Researcher: The target is MITD1 C-terminal phospholipase D-like domain-containing protein, from Cicadellinae. Target sequence: MGCAESSQGNIQSNGDYANVLPRQIEIRHNSVGNSYQSIFGEFLTSDVTLVLVQDPYIRTYHQCQNLVRLCELMAKKCPNLRTVQLLTSADNNNSEQGKWLRQLQSHLSSQHKISLTIQFNPTLHDRQIKLSNGWIIKIGRGLDYFKPPAGKFSLGYHDLDWRPCLQTTVDIFHS
The binder is an 80-residue minibinder. Starting sequence: DKLFDKLSPKDKKIFKKLEKKYKKFAKKLKKDKDDDFEDMIQALDDFSYYEESKYDGISDLLPDALYELYQRIKRKLKKQ

Here is the predicted structure of the unmutated complex.
Amino acid sequence: MGCAESSQGNIQSNGDYANVLPRQIEIRHNSVGNSYQSIFGEFLTSDVTLVLVQDPYIRTYHQCQNLVRLCELMAKKCPNLRTVQLLTSADNNNSEQGKWLRQLQSHLSSQHKISLTIQFNPTLHDRQIKLSNGWIIKIGRGLDYFKPPAGKFSLGYHDLDWRPCLQTTVDIFHS
Amino acid sequence: DKLFDKLSPKDKKIFKKLEKKYKKFAKKLKKDKDDDFEDMIQALDDFSYYEESKYDGISDLLPDALYELYQRIKRKLKKQ
């Protein structure tokens, strides 16, 4: 069982500047410790009011659940978050995708005062999260870099820090 | 159908292997008539998630082709 290997830039800055440097993180095959909070939670700060999520793979049930988990993290870390804009792909025949995303949309609006907007773009290839505080998180596999859990009675079913991952890279930088 | 024809030879082999597994699994789901449709969709998603996670380094066309296959299987499960 491996862990994600973080590749960070120059450490010549004092402690206050460590979080402003660009980062490259290698998520190794089968590694753990790579929840959304562990990888990029530190960039989700109280000054974030809008998040743009571009990910063509928010289509199946577990992929839509990945978005729910991201929204949980953002709501917890970003008390001033007002808007999440989702750009994803869709098959016009997929009523289940639309239903699940609108359920999340209604929930966020009614319970958390967060507006989720949903746009479908069949030619989308970008896999990134853009934060209104200027941070951009590019993930090679988008949000869908976790392997399935071993089962409902296993570590990693709920807590993504215990979920083994597929190999991908994460690039985080300020624009 | 049309997306399958555009797949590389490697991805066509993966698609055919998964197609066989998805159809077999869907037959198993249909035999258990006590499951409601939502439970069958979650089971199918769990199965496809597990099976597709075994493959790496594939083109972006394969996920789209498999998604169309998955949607066809879901429609057949709903009809029965």
How does this starting design sit on the target?

Modeller: Two binder helices, 3 and 4, and the loop between them carry the interface. On helix 3, I41 lies against the target's W100, Q42 against Y61, and Y49 and Y50 against the loop around P148. On helix 4, D60 and D64 form salt bridges with the target's R127 and R59. All of this, structures and outcomes alike, comes from computation; nothing here has been measured.

Researcher: The first candidate changes P to Q at position 63, on helix 4. Does predicted binding go down?

Modeller: No, it goes up, and by a large margin. P63 only rests against the target's Y57. Q63 keeps that contact and adds a hydrogen bond to the target's own Q63, probably because its side chain is polar where proline's is not. Nearby, D60 and D64 also gain contact with Y57, while Y67 loses D91. Q63 joins the parent.

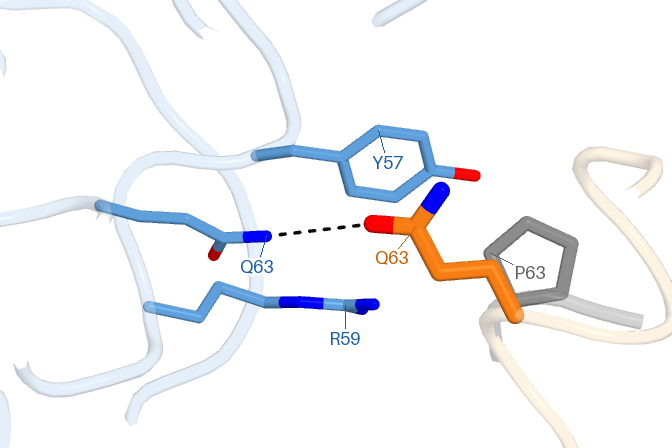
P to Q at position 63, with the old side chain in gray, the new one in orange and the target's Y57, R59 and Q63 in blue. Dashes in these pictures mark polar contacts in a single prediction; a bond that most other predictions lack is treated as absent in the text.

Researcher: Next, Y to L at position 70, further along helix 4. Does it disrupt the modelled association?

Modeller: No, association is predicted to be promoted, by a plain step. The contacts don't explain why. Y70 hardly reaches the target's T60, and L70 has no lasting contact at all. Elsewhere, D45 loses hydrogen bonds to T60 and H62 but now lies against T60, and I41 gains contact with E96. L70 is carried forward.

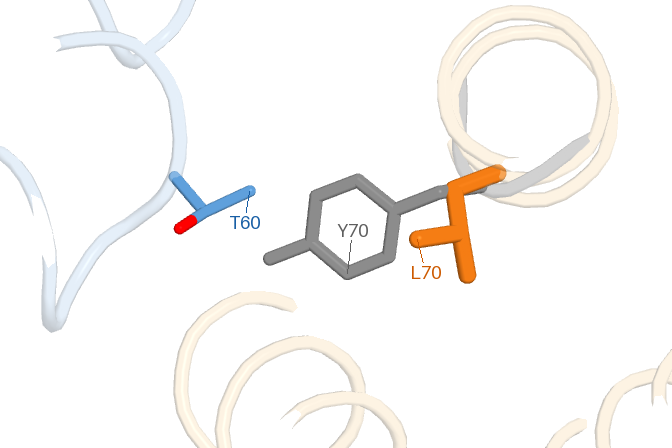
Y to L at position 70, near the target's T60.

Researcher: Then Y to W at position 49, on helix 3. Does this candidate lose or gain predicted affinity relative to the parent?

Modeller: Neither; it stays about level, and the parent keeps Y49. That tyrosine sits against the target's H62, K147 and P148, with hydrogen bonds to R163 and to the backbone of F146 and K147. W49 gives up those hydrogen bonds, but bonds to H62 and also touches P149. A large aromatic ring is kept, which may be why little changes.

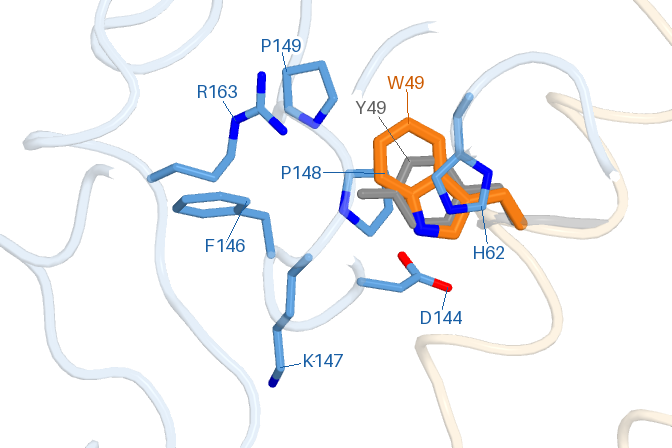
Y to W at position 49, with the target's H62, D144, F146, K147, P148, P149 and R163.

Researcher: What about D to S at position 60, on helix 4? Does predicted binding go down?

Modeller: Yes, it goes down, and by a lot, so D60 stays. D60 forms a salt bridge with the target's R127, touches Y57, and hydrogen-bonds to Y57 through its own backbone. S60 keeps only hydrogen bonds to Y57 and R127. The likely reason is charge: serine has none to offer the arginine. Contacts from Y49 to R163, and from D56 to H29 and K147, also disappear.

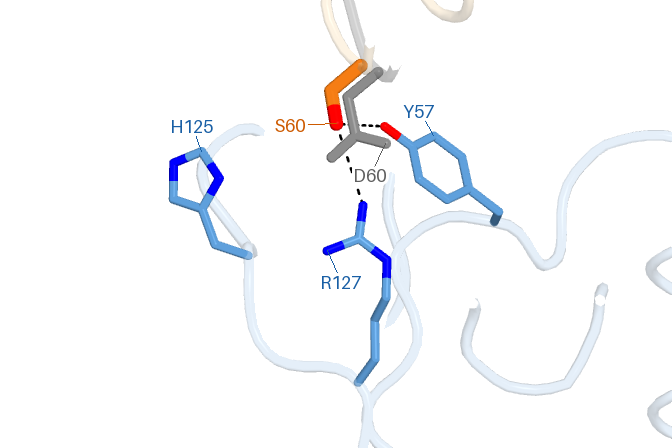
D to S at position 60, with the target's Y57, H125 and R127.

Researcher: The next candidate makes two changes, S to D at position 53 and Y to T at position 67. Is the modelled association disrupted?

Modeller: Yes, strongly, and neither change is kept. S53 touches the target's P148, and D53 touches K147 as well. Y67 lies against R59, T60 and A90, whereas T67 only grazes R59. Losing that bulk may be what hurts, but the two changes came together and can't be separated. D56 also loses its salt bridge with K147, and Y49 and Q63 each lose a hydrogen bond.

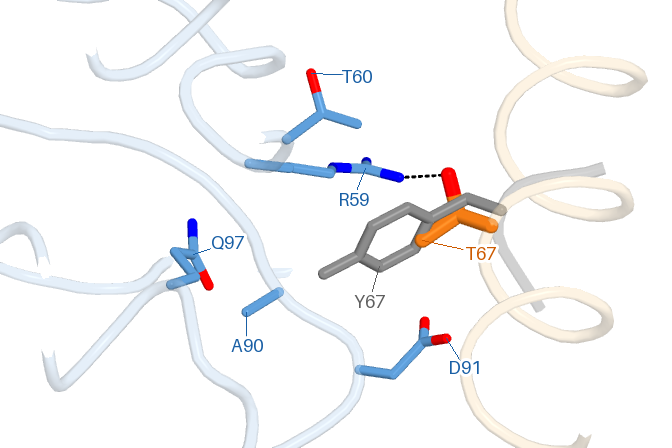
Y to T at position 67, with the target's R59, T60, A90, D91 and Q97.

Researcher: Back to position 49, this time Y to F. Does it gain or lose predicted affinity?

Modeller: Neither gain nor loss, so the parent stands. F49 still rests against the target's H62, K147 and P148. Without a hydroxyl it makes none of the tyrosine's hydrogen bonds to R163 or to the backbone of F146 and K147. The ring's contacts seem to be enough for the prediction to hold.

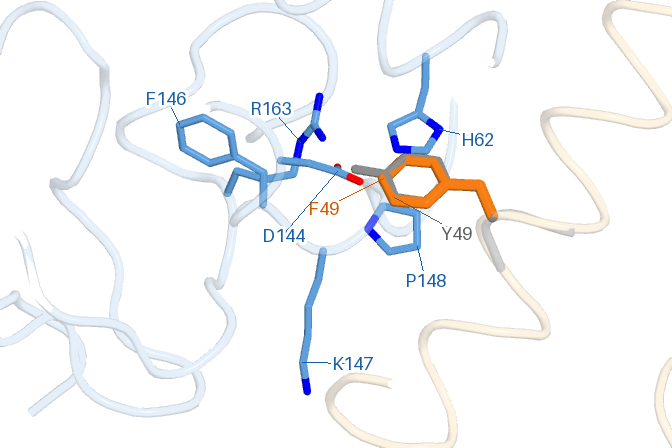
Y to F at position 49, with the target's H62, D144, F146, K147, P148 and R163.

Researcher: And D to Q at position 45, on helix 3? Which way does predicted binding go?

Modeller: It goes down, by a plain step, and D45 stays. The contacts at 45 don't explain this. Q45 keeps D45's contacts with the target's T60 and Y61, including the hydrogen bond to the backbone of Y61, and adds W100. Elsewhere, F37 and I41 both lose contact with E96, and Y49 loses its bond to R163. Those losses may contribute.

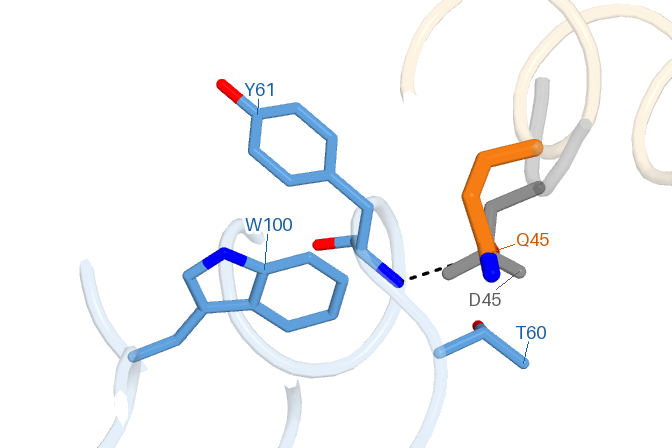
D to Q at position 45, with the target's T60, Y61 and W100.

Researcher: Now a pair: Q to E at position 42 and D to E at position 60. Does it disrupt the modelled association?

Modeller: No, association is predicted to be unaffected, and the parent is unchanged. E42 keeps Q42's contact with the target's Y61 and adds a hydrogen bond to it. E60 keeps the salt bridge with R127 and the contact with Y57, but loses the backbone hydrogen bond to Y57. Glutamate has the same negative charge as aspartate, which probably helps the pair hold level.

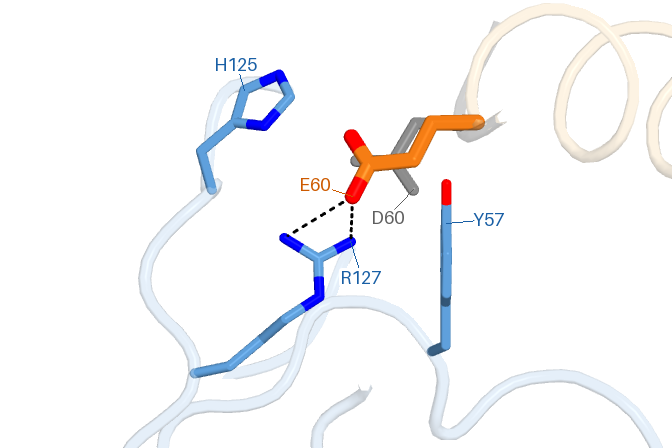
D to E at position 60, with the target's Y57, H125 and R127.

Researcher: At position 67 again, but Y to F. Does predicted affinity rise or fall?

Modeller: Neither; it stays about level, so Y67 remains. F67 still lies against the target's R59 and T60 and loses only A90. The aromatic ring is still there, which probably accounts for the small effect.

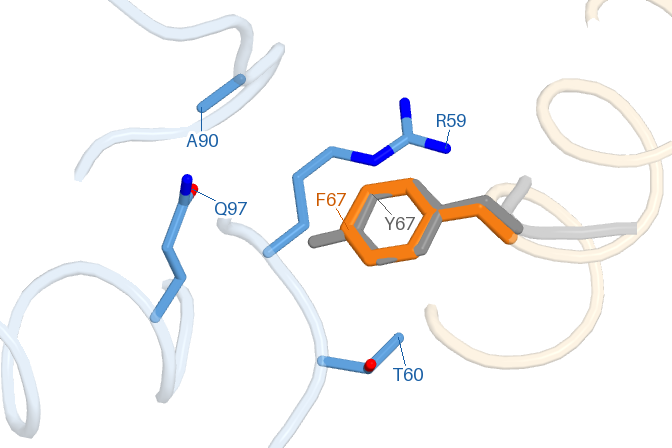
Y to F at position 67, with the target's R59, T60, A90 and Q97.

Researcher: Another pair, side by side on helix 3: I to V at position 41 and Q to I at position 42. Does predicted binding go down?

Modeller: No, it goes up, by a plain step. V41 keeps I41's contacts with the target's E96 and W100. I42 keeps Q42's contact with Y61 and adds W100. A greasy side chain probably suits those two aromatic residues better than a polar one, though the pair was never split, so neither change earns the credit alone. Both enter the parent.

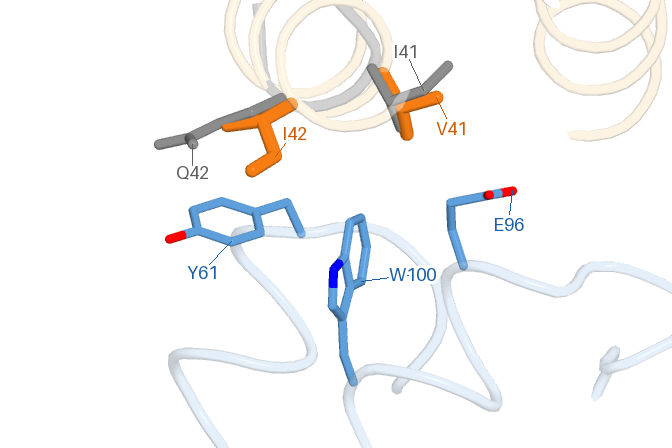
I to V at position 41 and Q to I at position 42, with the target's Y61, E96 and W100.

Researcher: Position 67 once more, Y to L. Is the modelled association disrupted?

Modeller: No, it is predicted to be unaffected, and Y67 stays. In this parent Y67 touches the target's R59, T60 and A90 and hydrogen-bonds to N94. L67 keeps R59 and picks up Y57, while Q71 gains contact with D91. Leucine is still large and greasy, which may be enough here.

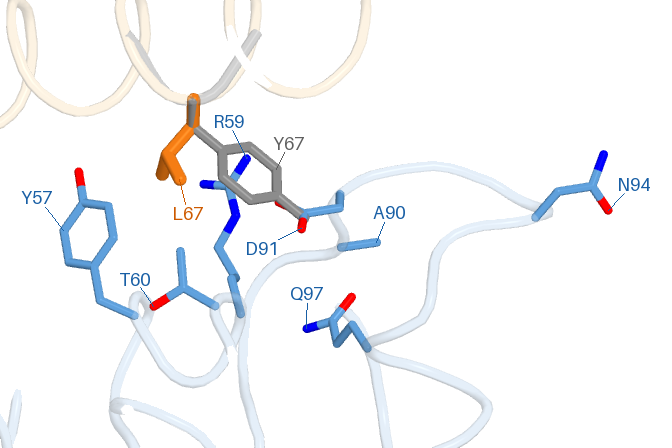
Y to L at position 67, with the target's Y57, R59, T60, A90, D91, N94 and Q97.

Researcher: Next, F to S at position 37 together with D to W at position 45. Does the candidate lose or gain predicted affinity?

Modeller: It loses affinity, by a plain step, and neither change is kept. F37 lies against the target's E96; S37 is too small to hold any lasting contact. W45 still touches T60 and Y61 but drops the hydrogen bond to Y61's backbone. K74 and K78 gain salt bridges with E96, yet the ranking still falls. Which change does the harm is unresolved.

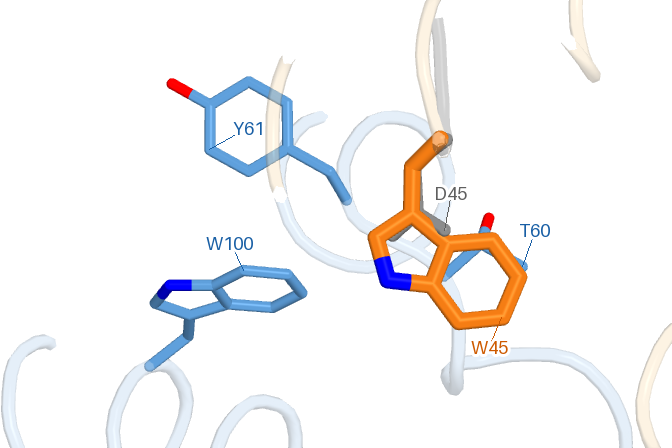
D to W at position 45, with the target's T60, Y61 and W100.

Researcher: Then E to Q at position 38 with Y to K at position 50. Does predicted binding move?

Modeller: No, it stays about level, and the parent is unchanged. E38 has a salt bridge with the target's K99 and a hydrogen bond to W100; uncharged Q38 only grazes that area. Y50 rests against P148 and P149 and bonds to the backbone of P149, while K50 keeps only P148. The contacts suggest a loss that the ranking doesn't show.

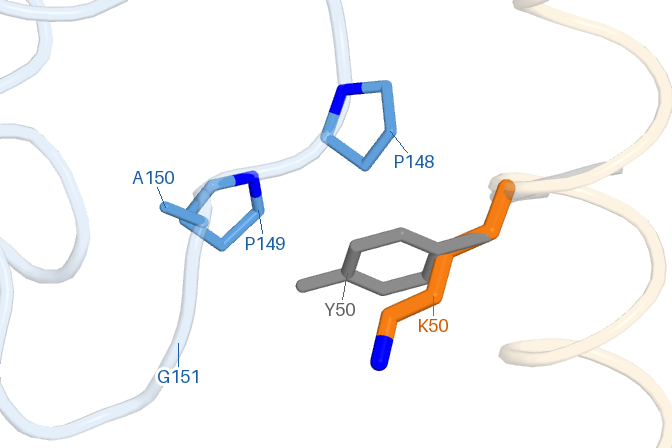
Y to K at position 50, with the target's P148, P149, A150 and G151.

Researcher: E to R at position 38, alone. Does reversing the charge disrupt the modelled association?

Modeller: No, association is predicted to be unaffected, and E38 stays. R38 loses the salt bridge with the target's K99 and the bond to W100, and just reaches E96. The binder's K78 also ends up near K99, like charge beside like. The E38 salt bridge seems to count for little in the prediction.

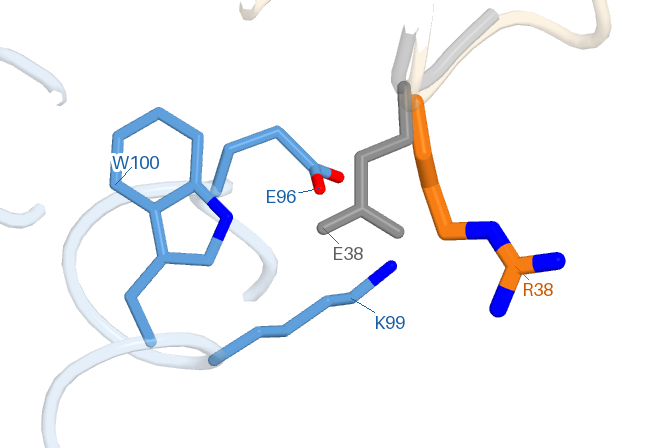
E to R at position 38, with the target's E96, K99 and W100.

Researcher: And D to N at position 46, on helix 3? Gain or loss of predicted affinity?

Modeller: Neither, so D46 stays. Both D46 and N46 only skim the target's Y61, so removing the charge probably has little to act on.

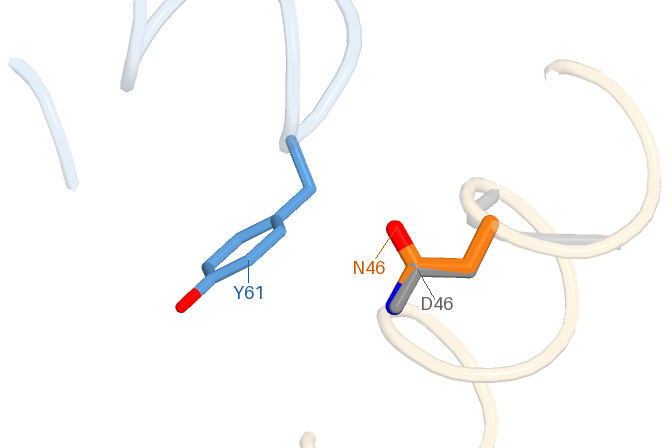
D to N at position 46, near the target's Y61.

Researcher: Which design is best overall, then?

Modeller: The parent carrying Q63, L70, V41 and I42, predicted to be far better than the start. Final sequence: DKLFDKLSPKDKKIFKKLEKKYKKFAKKLKKDKDDDFEDMVIALDDFSYYEESKYDGISDLLQDALYELLQRIKRKLKKQ

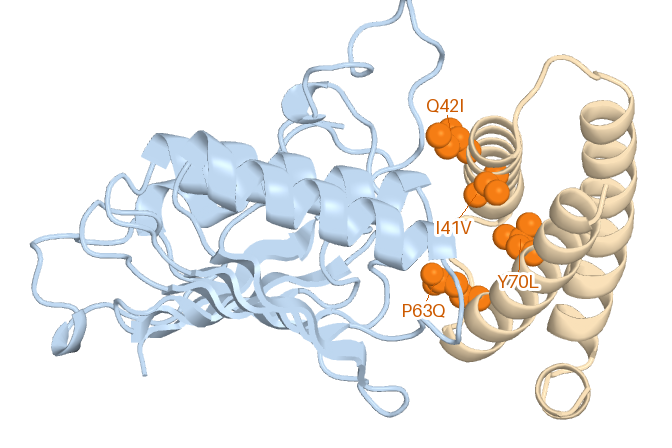
The whole final complex, with the target in pale blue, the binder in pale orange and the side chains that differ from the start as orange spheres.

Researcher: So what does this target want from a binder?

Modeller: The predictions favor a negative charge at 60, facing the target's R127: glutamate held level there, in a pair, while serine fell far. At 63 they favor a polar side chain such as glutamine beside Y57 and Q63. At 41 and 42, greasy side chains suit W100 and Y61, though that rests on one paired change. Position 49 wants an aromatic ring, and Y, W and F rank alike. Position 67 seems to want bulk, since F and L hold level; threonine fell far, but alongside a change at 53. Aspartate is best kept at 45, where Q did worse alone and W did worse together with the loss of F37. Positions 38 and 46 look tolerant, and so may 50. What to avoid is losing the charge at 60 and, more tentatively, shrinking the side chains at 37 and 67.